# Minibinder design against a Klebsiella pneumoniae ArsR/SmtB regulator

An arginine stands out among the leucines and alanines of a helix in the target, an ArsR/SmtB family metalloregulatory transcription factor from Klebsiella pneumoniae. All structures here, and all effects on binding, are computer predictions rather than measurements.

Target sequence: MQERAGEAADLLRTLANRNRLMLVCTLVEGEFSVGALEERLGIHQPTLSQQLTVLREAGIVVTRRLSKQIFYRLAEARAAELVGAL

Starting binder, 92 residues: SGESLIEIIIRILREARARAAEPEAENAPRVAEPPTEEDEARRRARILGIASKRLIREGLMTRAEARELLEEEKEENPEYPEFYESAYRMVD

This is the structural model for those sequences.
Amino acid sequence: MQERAGEAADLLRTLANRNRLMLVCTLVEGEFSVGALEERLGIHQPTLSQQLTVLREAGIVVTRRLSKQIFYRLAEARAAELVGAL
Amino acid sequence: SGESLIEIIIRILREARARAAEPEAENAPRVAEPPTEEDEARRRARILGIASKRLIREGLMTRAEARELLEEEKEENPEYPEFYESAYRMVD
């Protein structure tokens, strides 16, 4: 009860931040590597990695490794949307 | 098919940020000056109030959850507790 009751509130608290909102707005479009996010949004290290870690630990984004790169996507993104992003 | 909770929150936050950027009073700055730390804190409290009110209306958050969120935020920003008064009124 207590854990589920706070889900929307936890999302508001996490996403009511300029950098994190910009990140998730971009990730709505599809899956992106860390380098692609940095280039597109102008959020530089170490801030970018710190913000992505907050989003990942909150369960808002997930990662996938491909070779040496780590890609981020929204945890609830549809498969068709991911295909479209490639 | 439908919009996920995260997508709904993103949409509501984008709308709340746009509303919170609008001038509120006749004393609002007319010149584009960089926001101060106080301005950012005030805007965050306003954004949270606007977004919480919308989520309550849509049945995605209860008033109790919204008050708890605002209380926690106020406690974490002890220099500006008064900024949360209007946010509390929005969720009443």

That arginine, target R13, forms salt bridges with glutamates on binder helix 3. Binder helices 1 and 2 cover a nonpolar patch that includes target L11, L12, L15, A16 and L21. Each round mutates the incumbent, the best binder so far.

Round 1. E to I at position 65, E to V at 73 and E to A at 76 give a large predicted loss. Binder E73 and E76 form salt bridges with target R13, while E65 only grazes target A5 and G6. The variant cannot be placed reliably, so blaming the removed charges is an inference.

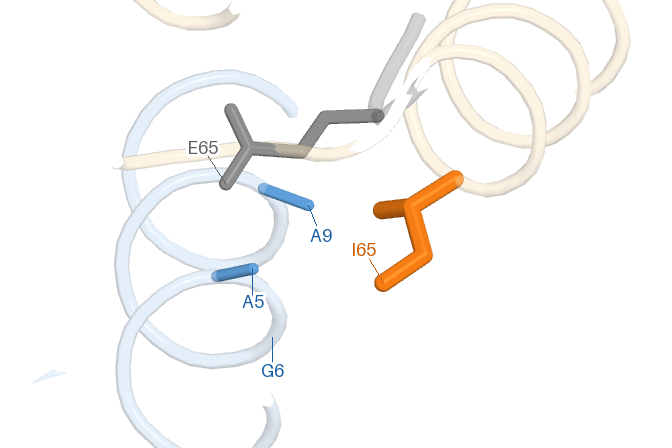
E to I at position 65, old side chain gray and new orange, with target A5, G6 and A9 in blue. Dashes in these pictures mark polar contacts in a single prediction; the description keeps to bonds found in a majority of the models.

Round 2. With R to L at position 44, L to W at 55, L to F at 69 and E to Y at 76, computed binding goes down sharply. The mutations remove side chains that hydrogen-bond to the target backbone and pair with target R13. Bulky rings also replace two leucines resting on target L12 and may crowd it, though no dependable pose emerges to check this.

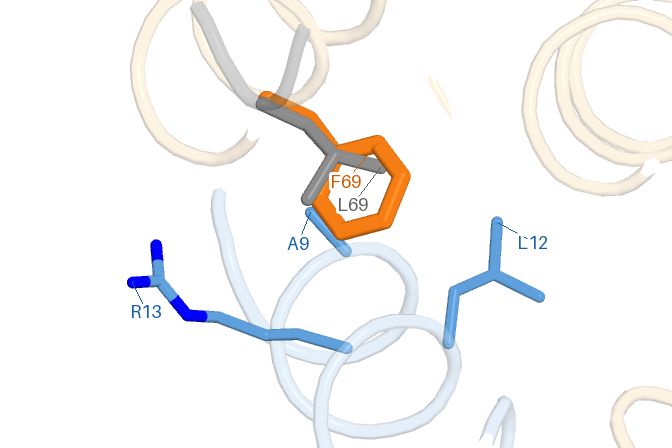
L to F at position 69, overlaid on the earlier pose, with target A9, L12 and R13.

Round 3. Mutating I to S at position 9, L to W at 13 and R to E at 17 is predicted to be harmful. Serine keeps target L11 but loses L12, tryptophan reaches no new partners, and glutamate hardly meets target L21. Thinner nonpolar packing may outweigh any relief from removing a positive charge near target R18.

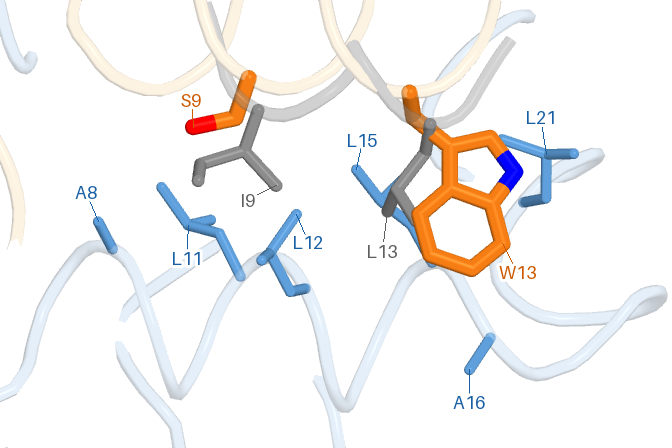
L to W at position 13 and I to S at 9, with target L11, L12, L15 and L21.

Round 4. I to Q at position 6, R to M at 14 and R to F at 43 bring a predicted gain. Glutamine stays against target I60 and adds a hydrogen bond to its backbone, while methionine keeps the contact with target C25. Position 43, previously unengaged, now lies against target R18, which also gains a salt bridge to binder E40. Aromatic rings pair well with arginine, but no single mutation can take the credit. This variant becomes the incumbent.

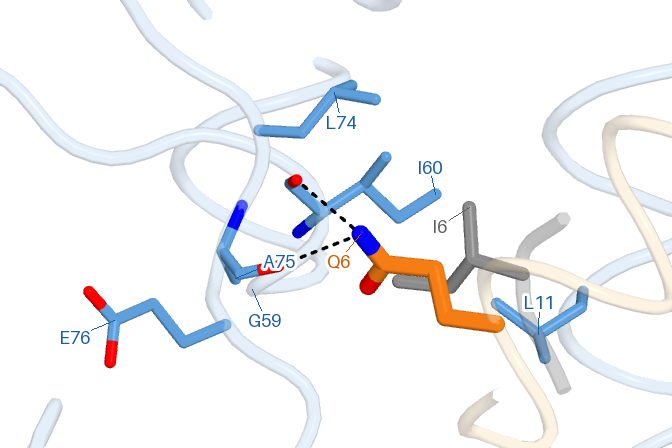
I to Q at position 6, with target L11, G59, I60 and E76.

Round 5. After I to K at position 9, E to N at 40 and E to S at 72, computed binding is about level. The salt bridges from positions 40 and 72 go, though serine hydrogen-bonds to target R13. The binder shifts, taking position 9 from target A8 and L11 to C25 and the V83 backbone, and new packing elsewhere may compensate. The incumbent stays.

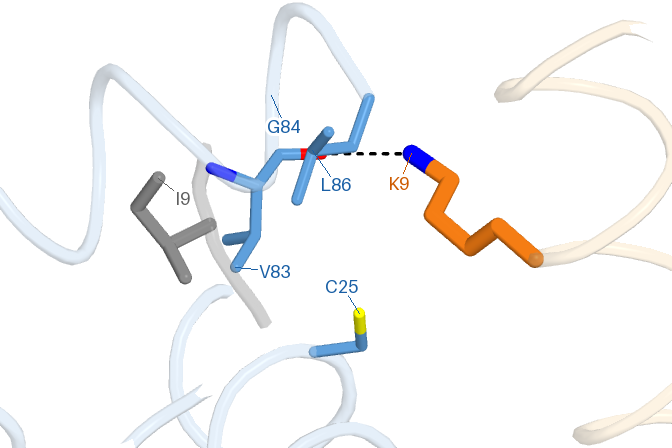
I to K at position 9 near target C25 and V83, with the old binder overlaid on the new pose.

Round 6. The combination of S to T at position 4, E to Q at 7 and V to P at 31 is predicted to be helpful. Threonine just brushes target A77, and the other two positions have no stable target contact before or after, so the contacts do not explain the result. All three mutations carry forward.

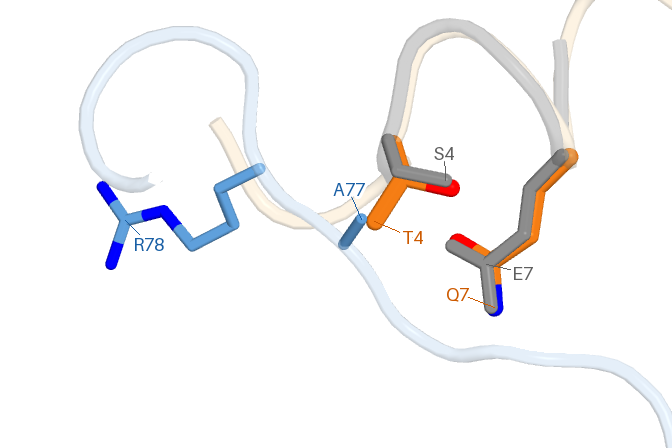
S to T at position 4 and E to Q at 7, with target A77 and R78.

Round 7. F to V at position 43, A to V at 51 and E to K at 72 produce a predicted loss. Binder V51 sits more firmly on target L12, but position 43 lets go of target R18 and the pose shifts. Lysine also replaces a salt bridge to target R13 with a like charge, so poorer contact with both arginines is a plausible cause.

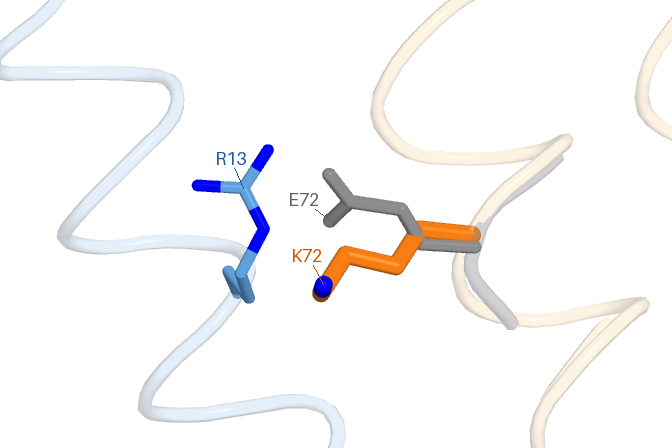
E to K at position 72 near target R13, with the old binder overlaid on the new pose.

Round 8. Mutating E to I at position 40, R to E at 44 and L to E at 48 is predicted to be very harmful. Target R18 loses its salt bridge and its contact with binder F43, although binder E44 hydrogen-bonds to its backbone. Position 48 still lies on target L12 and A16, where burying a charge is probably costly.

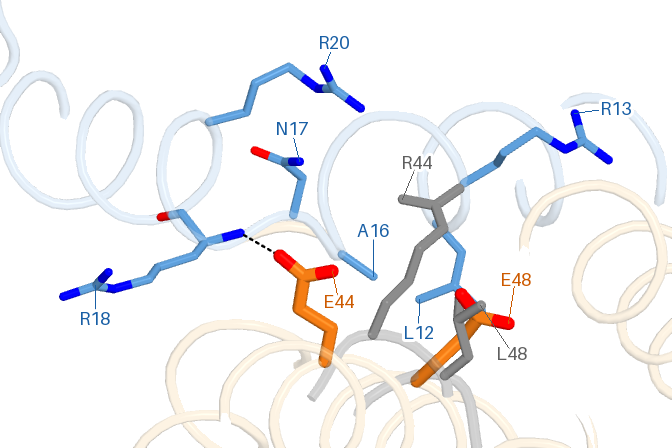
R to E at position 44 and L to E at 48, with target L12, A16, N17 and R18.

Round 9. I to V at position 9, L to A at 13 and E to D at 79 are predicted to be harmless. Valine keeps target A8 and L11, alanine retains target L15 but gives up L12 and L21, and position 79 stays off the interface. New contacts from binder Q6 to target L11, G59 and E76 may offset those lost. The mutations are not kept.

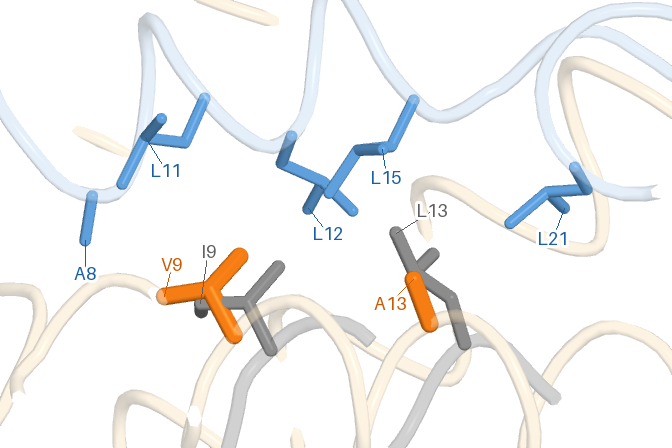
I to V at position 9 and L to A at 13, with target A8, L11 and L15.

Round 10. With L to K at position 13, R to F at 44 and L to A at 60, computed binding goes down steeply. The binder adopts a different pose, with phenylalanine spread across target A16, N17, R18 and L21. Position 13 leaves target L12, L15 and L21 for the L86 backbone, suggesting that this leucine cluster does not welcome a charge.

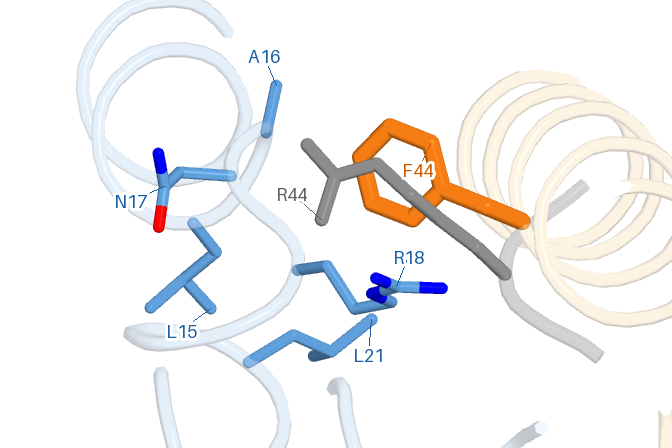
R to F at position 44 near target A16, N17 and R18, with the old binder overlaid on the new pose.

Round 11. I to G at position 9, L to M at 60 and E to L at 65 lead to a large predicted loss. Binder L65 settles on target A5 and M60 stays marginal, but the pose shifts and position 9 abandons target A8 and L11. Glycine offers no side chain for packing and may also loosen binder helix 1.

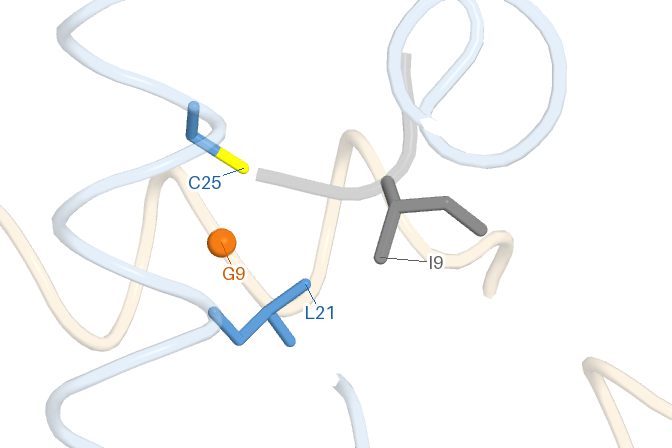
I to G at position 9 near target L21 and C25, with the old binder overlaid on the new pose.

Round 12. Together, I to V at position 10, I to K at 47, E to G at 72 and E to Q at 73 are predicted to be strongly harmful. Valine holds target V24 but loses L74, position 47 comes off target A16, and both salt bridges to target R13 disappear. Any of these could contribute.

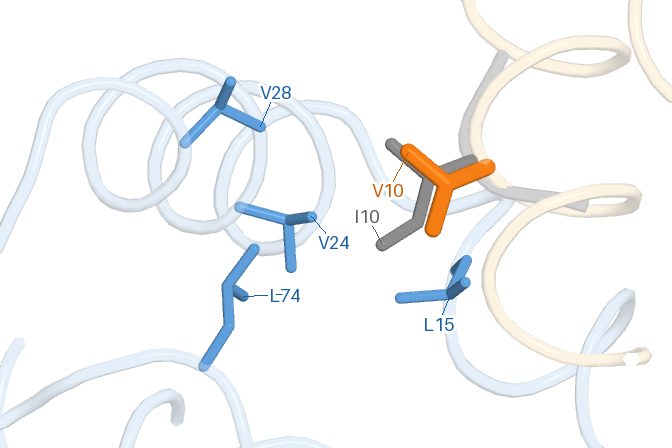
I to V at position 10, with target V24 and L74.

Round 13. R to K at position 44, R to L at 46, K to A at 53 and E to D at 85 leave computed binding essentially unchanged. Lysine still rests on target A16 without arginine's hydrogen bonds to the target backbone, which suggests those bonds are dispensable. The other positions lie outside the interface, and the incumbent stands.

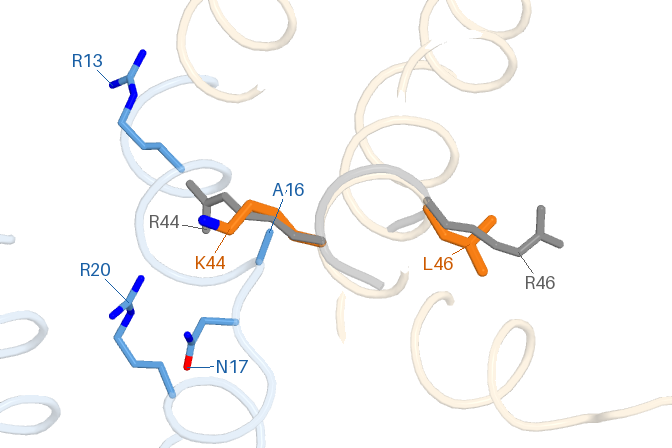
R to K at position 44 and R to L at 46, with target R13, A16 and R20.

Round 14. On mutating I to W at position 9, E to A at 65 and E to Q at 72, computed binding goes down markedly. Tryptophan adds target L12 to its contacts, but binder L5 leaves target E7 and L11, perhaps displaced by the larger ring. At position 72, the salt bridge to target R13 becomes a hydrogen bond.

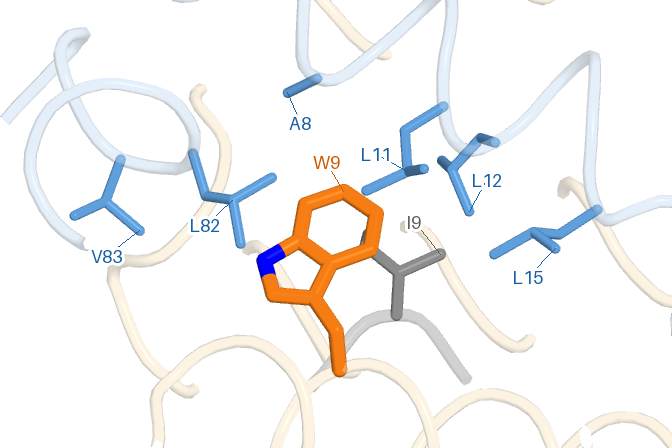
I to W at position 9, with target A8, L11 and L12.

Round 15. I to V at position 9, L to A at 13, R to Q at 44 and E to A at 68 yield a predicted gain. Binder V9 covers target A8, L11 and L12, and binder A13 keeps target L15. That pair appears in the neutral round 9, which points to the other two mutations. Glutamine holds target A16 without placing a positive charge near target R20, while A68, away from the target, may steady binder helix 3. All four enter the incumbent.

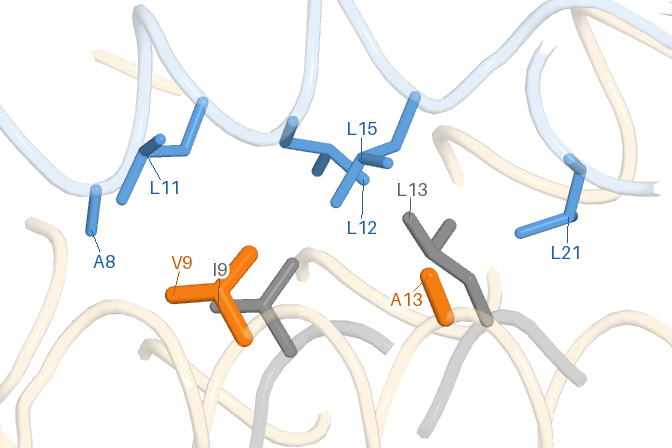
I to V at position 9 and L to A at 13, with target A8, L11, L12 and L15.

Round 16. E to Q at position 40, Q to Y at 44 and E to V at 65 cause a large predicted loss. Position 44 moves from target A16 to N17 and R18, apparently displacing binder F43. Position 40 loses its salt bridge to target R18, and position 65 its hydrogen bond to the backbone of target G6.

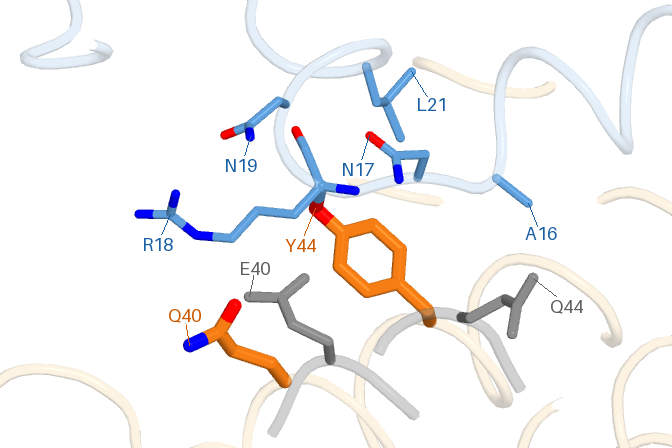
Q to Y at position 44 and E to Q at 40, with target A16, N17 and R18.

The best design comes from round 15 and also carries the mutations of rounds 4 and 6. It shows a large predicted gain over the start, with a confidently modelled interface.

Final binder: SGETLQQIVIRIAMEARARAAEPEAENAPRPAEPPTEEDEARFQARILGIASKRLIREGLMTRAEARALLEEEKEENPEYPEFYESAYRMVD

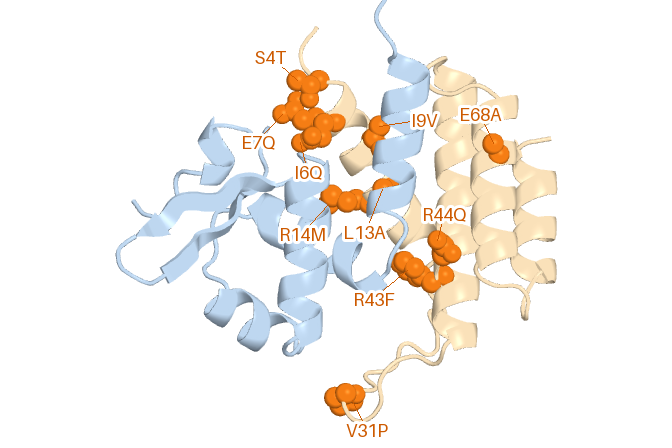
The final complex, target pale blue and binder pale orange, with side chains that differ from the start as orange spheres.

The predictions favor a nonpolar center with polar edges, though mutations come in groups and individual roles remain inferences. Binder V9, I10, A13 and M14 cover the target leucines, V24 and C25, while binder I47, L48, A51 and L69 gather around target L12 and A16. Small or medium nonpolar side chains suit these positions. At the edges, binder Q6 hydrogen-bonds to the target backbone, E40 and F43 offer target R18 an acid and a ring, and E72 pairs with target R13. Binder position 44 does best with glutamine and tolerates lysine.

The predictions argue against glycine, serine or tryptophan at binder position 9, charges at 13, 47 or 48, and leucine, glutamate or aromatics at 44. Every variant that replaces binder E65 or E73 shows a large predicted loss, so the favored design keeps both.